# Mutations in a nanobody designed against a bacterial Smr domain-containing protein

Target, a bacterial Smr domain-containing protein: MRRNEHQSKRIKVQDEIRLRQLTVDEALFRLEQYLHDAFMAGLIQVIVIHGKGTGTLRRAIQKVLAEHPLVKSFRLGEYGEGGAGVTIVQLADK

Starting nanobody (numbered sequentially, not by an antibody scheme): QVQLQESGGGLVQPGGSLRLSCAASGTAVSRSALGWYRQAPGKERELVASILYLGSTSYAESVEGRFTISRDNVKNTLYLQMNSLKPEDTAMYYCRDEISGSWGQGTQVTVSS

Backbone model:
Amino acid sequence: MRRNEHQSKRIKVQDEIRLRQLTVDEALFRLEQYLHDAFMAGLIQVIVIHGKGTGTLRRAIQKVLAEHPLVKSFRLGEYGEGGAGVTIVQLADK
Amino acid sequence: QVQLQESGGGLVQPGGSLRLSCAASGTAVSRSALGWYRQAPGKERELVASILYLGSTSYAESVEGRFTISRDNVKNTLYLQMNSLKPEDTAMYYCRDEISGSWGQGTQVTVSS
């Protein structure tokens, strides 16, 4: 339901970010900027798409999320949400 | 509530160096997104360097390799080390807390013979 929220052309910050097929360093750099932008845009929940692969990128991303001041909680996706290829992130309250 | 105070500006010859400081209160530099901006006469204020929550940095192309943003969590202070200064770097320099939107008062950097 939220995925289909009002596809306004003026909304610049999406509620998901794709980090698949990036180096760990590039992915983490993009992730940190994205979390800032999402928080400032007032998003409550965002989806980080990292893929399944070997798990290296997933673990690096989750380590960052665990330490990030803007992250309230996170979990792997459930069946129908993208499964182990995505991490669902709840952002801190403004 | 967030208060920022820049210092360290001055007059310097081309090729010289300066280090700017931004003392912060009302926010922890270790838990915020911070930036250095500059404004030359007749120009819009532009982002020069930024440092994010976990230490990721980025720089305007015009200063990359010459300027370094950093912070000291104990002193709660943001820094901008400026090396190889050029006349084009002449501007009022400001620090900003991106979360609150607060600005400092600015410190003037003038690069001239």

Nothing was measured in the laboratory, and all structures and outcomes below are computational predictions.

## L54W/G55F

The CDR2 mutant L54W/G55F was computed to be strongly unfavorable relative to the starting sequence, the initial working design. Binder Leu54 had formed a backbone hydrogen bond to target Glu32 and rested against target Glu32, Val64 and His68, while binder Gly55 only grazed that glutamate. The mutant could not be placed reliably on the target. Two adjacent aromatic side chains may have crowded the site, or the loop may have needed glycine's flexibility.

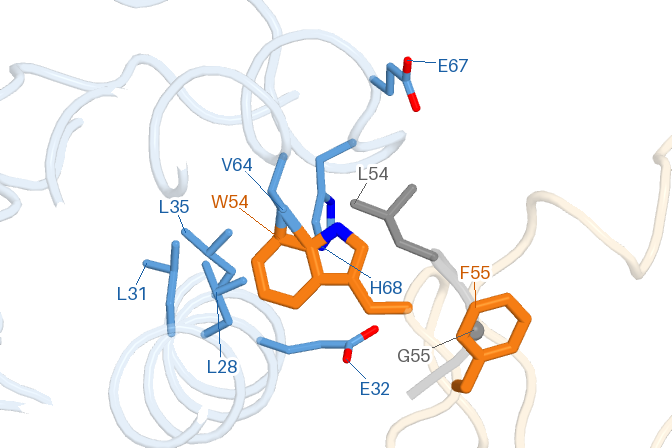
L54W/G55F near target Glu32, Val64 and His68, with old side chains in gray, new ones in orange and target residues in blue. In every panel, a dashed line is a polar contact in that particular model; the description keeps to bonds found in a majority of the models.

## Y53Q/L54K

Y53Q/L54K was also computed to be strongly unfavorable. Binder Tyr53 had hydrogen-bonded to target Glu32 through its backbone and to target His36, and had packed against target His36, His68, Pro69 and Leu70. No dependable binding mode emerged for the mutant. Replacing both Tyr53 and Leu54 with flexible polar residues probably removed much of the loop's nonpolar contact surface.

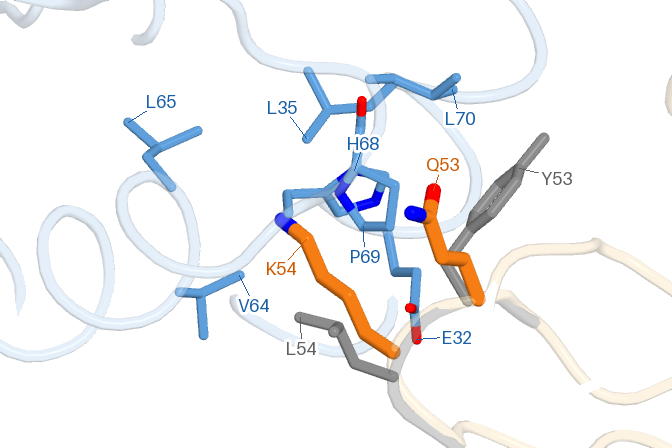
Y53Q/L54K overlaid on the earlier pose, near target Glu32, Val64, His68, Pro69 and Leu70.

## L54R

On its own, L54R was computed to be highly unfavorable. Although arginine could in principle pair with target Glu32, the mutant had no well-defined position on the target. Binder Leu54 had lain against target Val64, which suggested a site better suited to a compact hydrocarbon than to a long, charged side chain.

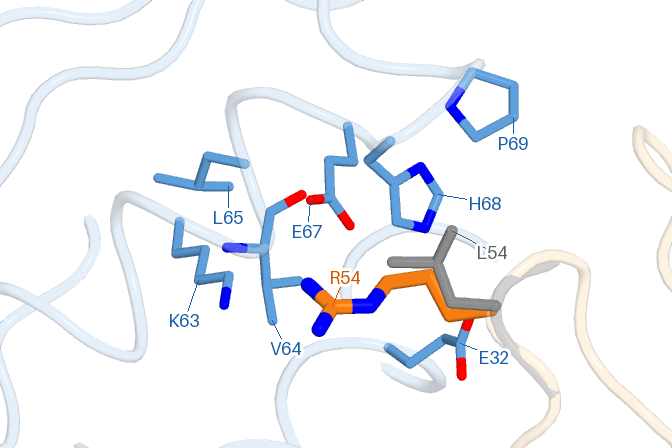
L54R overlaid on the earlier pose, near target Glu32, Val64, Glu67 and His68.

## T57D/E98D

T57D/E98D was computed to be about neutral and was not retained. Binder position 57, in CDR2, only brushed target Phe29 as either residue. In CDR3, Glu98 had been marginally in contact with target His36 and Met40, whereas Asp98 packed against the histidine. Binder Leu54 also reached target Glu67. These added contacts brought no net benefit.

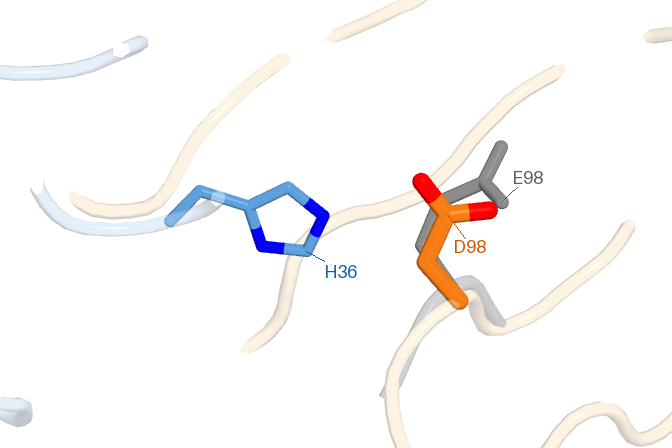
The E98D mutation beside target His36.

## I99E

Introducing I99E into CDR3 was computed to be unfavorable. Glu99 still lay against target Phe39, as Ile99 had, but binder Leu54 lost its contact with target Val64. A carboxylate is costly to strip of water and was probably a poorer partner than isoleucine for the nonpolar ring.

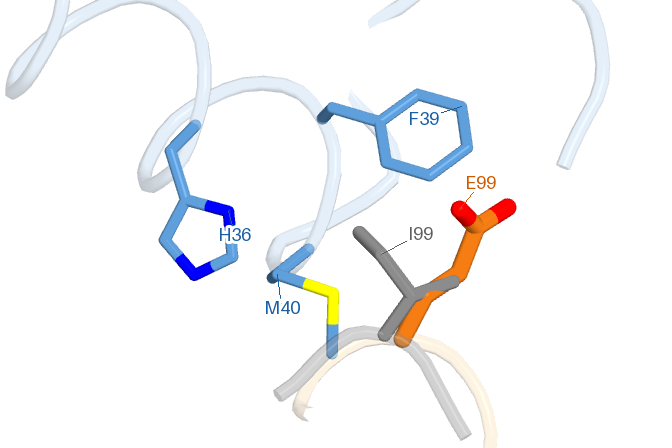
I99E with target His36, Phe39 and Met40.

## S56F/I99Y

S56F/I99Y was computed to be favorable and became the working design. Binder Ser56, in CDR2, had touched target Phe29 and hydrogen-bonded to target Glu32 through both backbone and side chain. Phe56 gave up those bonds and packed against target Leu28, Phe29 and Glu32. Binder position 99 exchanged target Phe39 for Pro69 and Leu70. Meanwhile, binder Tyr53 gained a hydrogen bond to the backbone of target Glu67, losing its bond to target His36 and its contact with target Leu70.

Covering nonpolar surface with two aromatic rings plausibly outweighed the lost bonds, although the gain could not be assigned to either mutation alone.

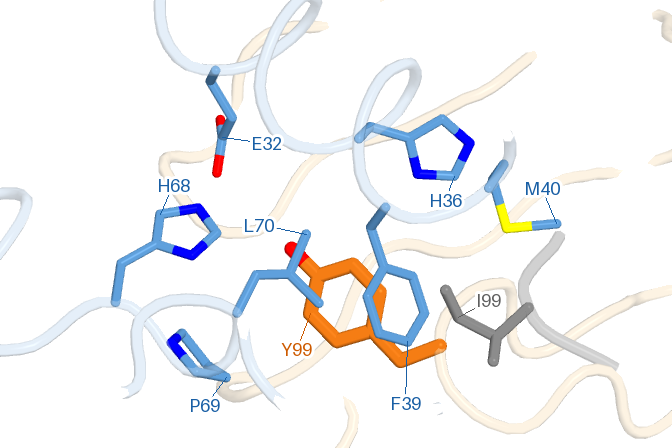
The I99Y mutation with target His36, Phe39, Pro69 and Leu70.

## Y99R

Against the new working design, Y99R was computed to be unfavorable. Binder Arg99 contacted target Phe39 and Leu70 but left Pro69. Binder Tyr53 returned to target His36 and Leu70 and lost its bond to the target Glu67 backbone, while binder Glu98 no longer packed against target His36. The tyrosine at 99 therefore appeared both to cover the proline and to influence how its neighbors sat.

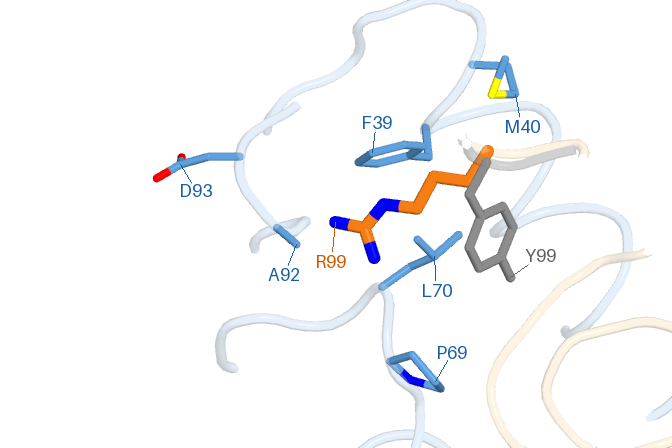
Y99R with target Phe39, Pro69 and Leu70, the earlier binder overlaid on the new pose.

## L54D

The effect of L54D was computed to be severely unfavorable. Binder Leu54 had held its backbone bond to target Glu32 and packed against target Glu32 and Val64, but the aspartate mutant yielded no credible complex. Repulsion from the glutamate may have contributed. Since arginine had also fared badly, loss of the nonpolar side chain was the simpler shared explanation.

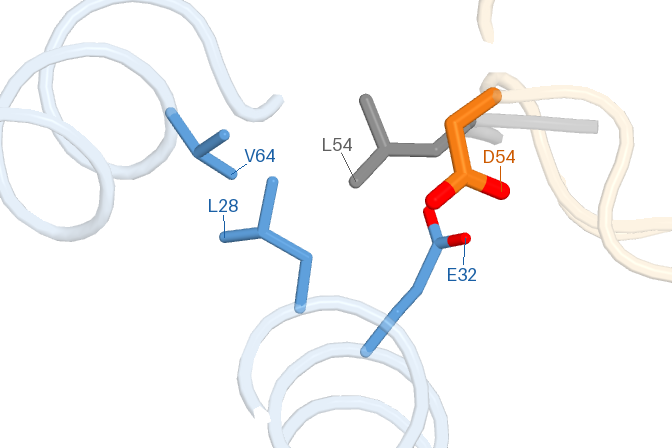
L54D overlaid on the earlier pose, near target Leu28, Glu32 and Val64.

## Y53K/R96E

Y53K/R96E was computed to be strongly unfavorable. Binder Tyr53 had bridged target Glu32 and the Glu67 backbone with hydrogen bonds while packing against target His68 and Pro69. Binder Arg96, in CDR3, had no consistent contact with the target. The mutant's placement was uncertain, possibly because the ring was lost, though an indirect effect of the charge reversal could not be excluded.

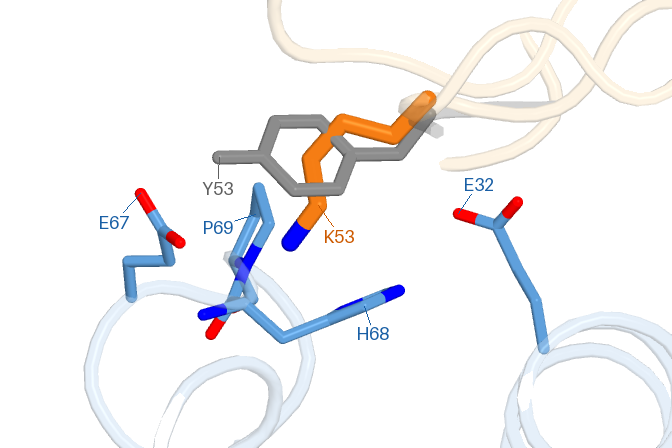
The Y53K mutation overlaid on the earlier pose, near target Glu32, Glu67, His68 and Pro69.

## Y53V/L54F

Combining Y53V with L54F was computed to be highly unfavorable. Both binder residues kept their backbone bonds to target Glu32. Val53 still touched target His68 and Pro69 but made no bond to the Glu67 backbone, and Phe54 added target His68 to the leucine's contacts. Binder Tyr99 moved from target Pro69 to Phe39. These modest changes did not fully explain so large a penalty, but nonpolar character alone was evidently insufficient at this pair of positions.

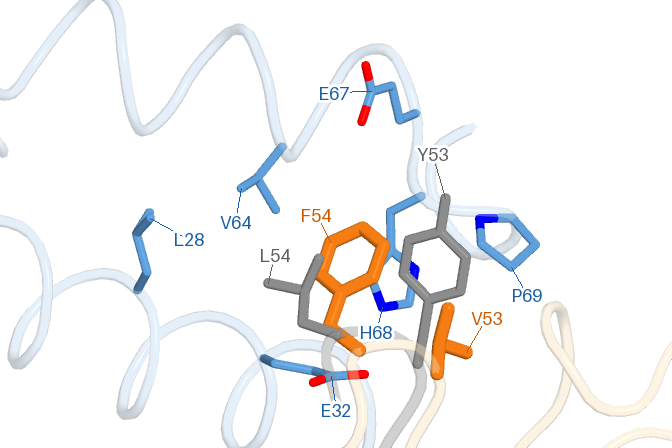
Y53V/L54F with target Glu32, Val64, Glu67, His68 and Pro69.

## E98D

As a single mutation, E98D was computed to be favorable, and it joined S56F/I99Y in the working design. Binder Glu98 had only packed against target His36, whereas Asp98 also hydrogen-bonded to it. Binder Leu52 gained a contact with the same histidine. The shorter side chain probably positioned its carboxylate better. The earlier neutral result had included T57D and lacked S56F/I99Y, so either difference could have hidden the benefit.

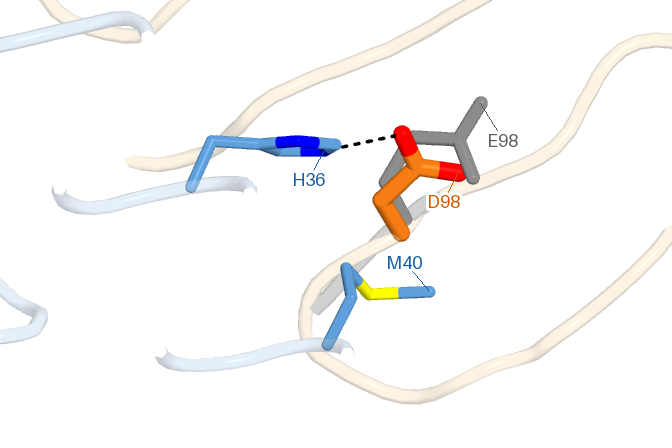
E98D with target His36 and Met40, the earlier binder overlaid on the new pose.

## F56L/S58K

The CDR2 pair F56L/S58K was computed to be unfavorable. Binder Leu56 retained target Phe29 and Glu32 and gained Gln33, but lost Leu28. Binder Ser58 had only skimmed target Arg3, whereas Lys58 packed against and hydrogen-bonded to target Gln33. The nanobody shifted, and its Asp98 reached target Met40. The new contacts did not compensate, perhaps because leucine covered the nonpolar patch less fully than phenylalanine.

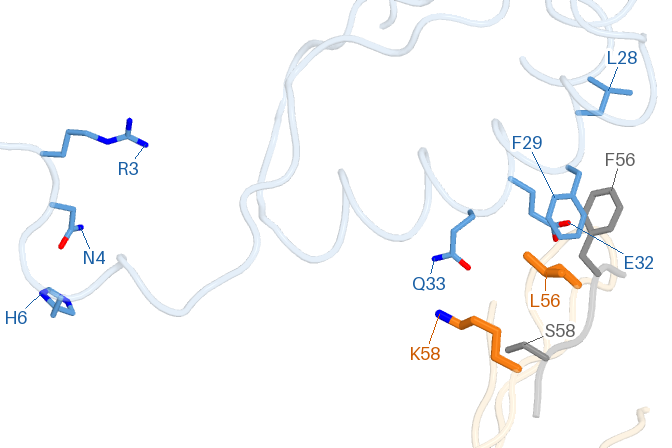
F56L/S58K with target Arg3, Leu28, Phe29, Glu32 and Gln33.

## L52T/Y59M

L52T/Y59M, also in CDR2, was computed to be unfavorable. Binder Leu52 had spanned target Glu32, Gln33 and His36. The smaller Thr52 touched only the glutamate, to which it formed a hydrogen bond, and the binding orientation changed. Binder position 59 had no lasting target contact as either residue, making reduced packing at 52 the likelier, though unproven, cause.

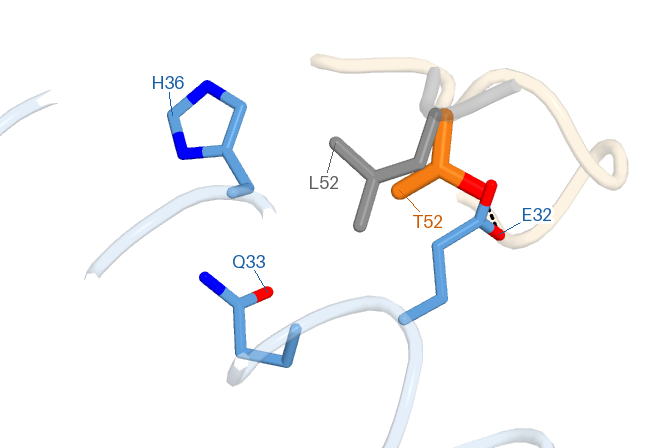
The L52T mutation with target Glu32, Gln33 and His36.

## S50G

S50G was computed to make little difference and was not carried forward. Neither serine nor glycine at this CDR2 position engaged the target consistently. The nanobody's placement changed, but without an apparent gain or cost.

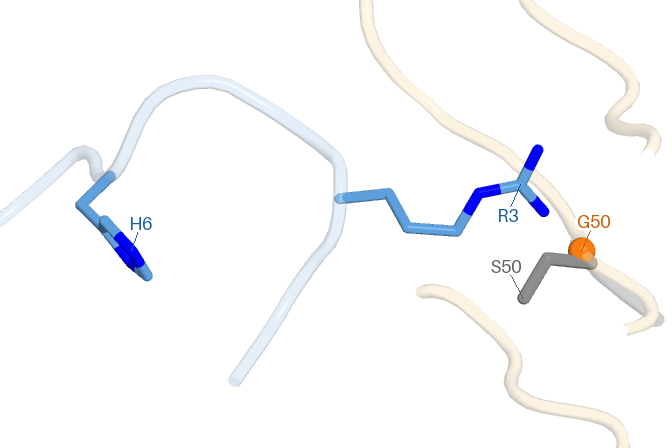
S50G with target Arg3 and His6.

## Y59V

Y59V was computed to be essentially neutral, leaving the working design unchanged. Binder position 59 made no persistent target contact before or after. Its tolerance of valine supported the inference that L52T had been the main liability in L52T/Y59M.

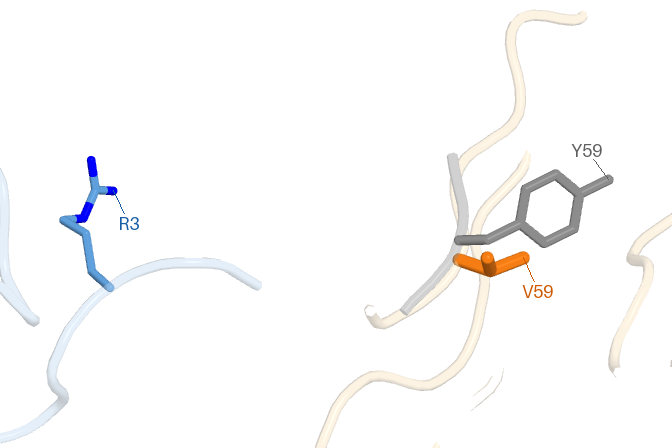
Y59V with target Arg3.

## Y53W

The aromatic exchange Y53W was computed to be unfavorable. Binder Trp53 kept the packing against target His68 and Pro69 and added Glu67, but lost both hydrogen bonds, to target Glu32 and to the Glu67 backbone. The larger ring lacks tyrosine's hydroxyl and may also have displaced the loop backbone.

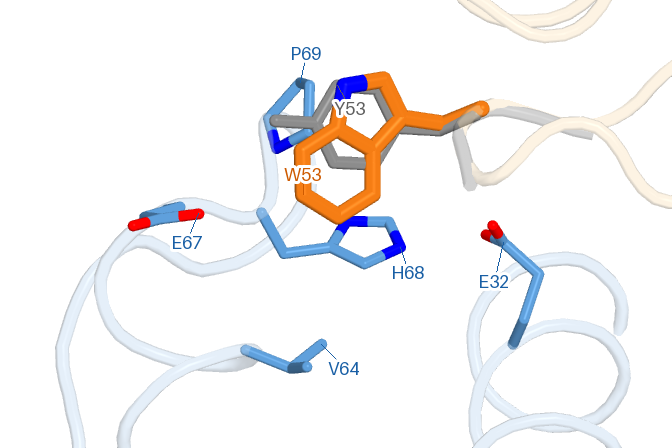
Y53W with target Glu32, Glu67, His68 and Pro69.

## R31Y/L52R

R31Y/L52R was computed to be strongly unfavorable. Binder position 31, in CDR1, contacted target Pro69 as either residue. Binder Arg52 still packed against target Glu32 and His36 and now hydrogen-bonded to Gln33. However, the nanobody moved, and its Tyr53 lost the backbone bond to target Glu32. The long arginine may have unseated CDR2, although a contribution from Tyr31 remained possible.

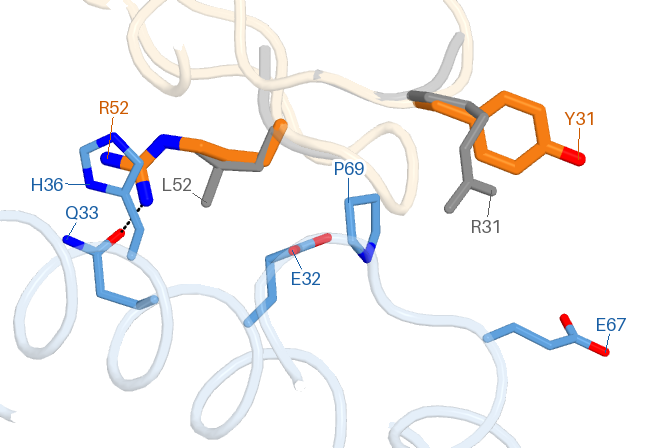
R31Y/L52R with target Glu32, Gln33, His36 and Pro69.

## Y53P/F56D

Y53P/F56D was computed to be severely unfavorable. Binder Pro53, which has no backbone NH to donate, lost both of the tyrosine's hydrogen bonds and touched only target Pro69. Binder Asp56 kept target Phe29 and Glu32 but lost Leu28, and its new backbone bond to the glutamate came with two negative charges close together.

The complex also rearranged. Binder Asp98 lost its bond to target His36, and binder Tyr99 left target Pro69, bonding to that histidine and packing against target Phe39. Binder Leu54 gained target His68. Either mutation could have driven the decline.

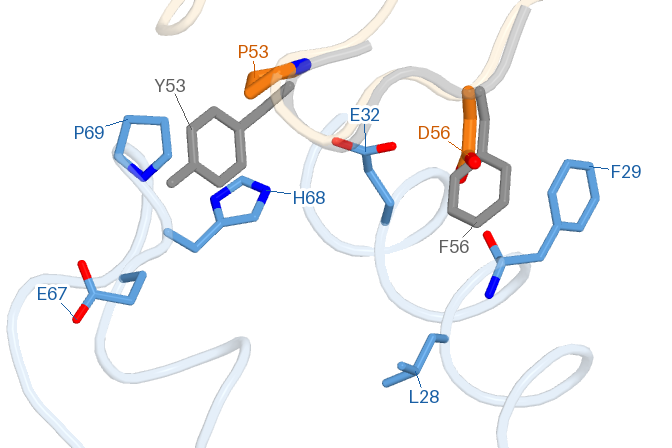
Y53P/F56D with target Leu28, Phe29, Glu32, Glu67, His68 and Pro69.

## Final design

The best design carried S56F/E98D/I99Y. It was computed to be much more favorable than the starting nanobody, and its interface was predicted with confidence.

Final sequence: QVQLQESGGGLVQPGGSLRLSCAASGTAVSRSALGWYRQAPGKERELVASILYLGFTSYAESVEGRFTISRDNVKNTLYLQMNSLKPEDTAMYYCRDDYSGSWGQGTQVTVSS

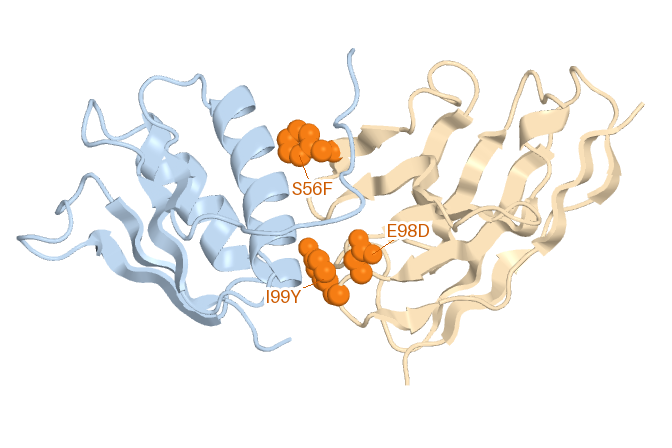
The final complex, with the target in pale blue, the binder in pale orange and the side chains that differ from the start as orange spheres.

## What the predictions favored on this target

The predictions favored a CDR2 anchored to target Glu32 by backbone hydrogen bonds from binder positions 53 and 54. Tyrosine was preferred at 53, where it also bonded to the target Glu67 backbone and packed against target His68 and Pro69. Leucine suited both 54, against target Val64, and 52, across target Glu32, Gln33 and His36. Phenylalanine at 56 covered target Leu28 and Phe29. In CDR3, the preferred residues were a short acid at 98 to bond with target His36 and tyrosine at 99 to cover target Pro69 and Leu70. Binder Arg31 also touched the proline, while positions 50 and 59 tolerated the single substitutions tested.

The predictions argued against charged residues at 54 or 99 and against tryptophan at 53. Extra bulk at 54 and 55, other residues at 52 or 53, and leucine or aspartate at 56 also fared poorly, although only in double mutants. New hydrogen bonds generally did not compensate when nearby packing or the anchor to target Glu32 was lost.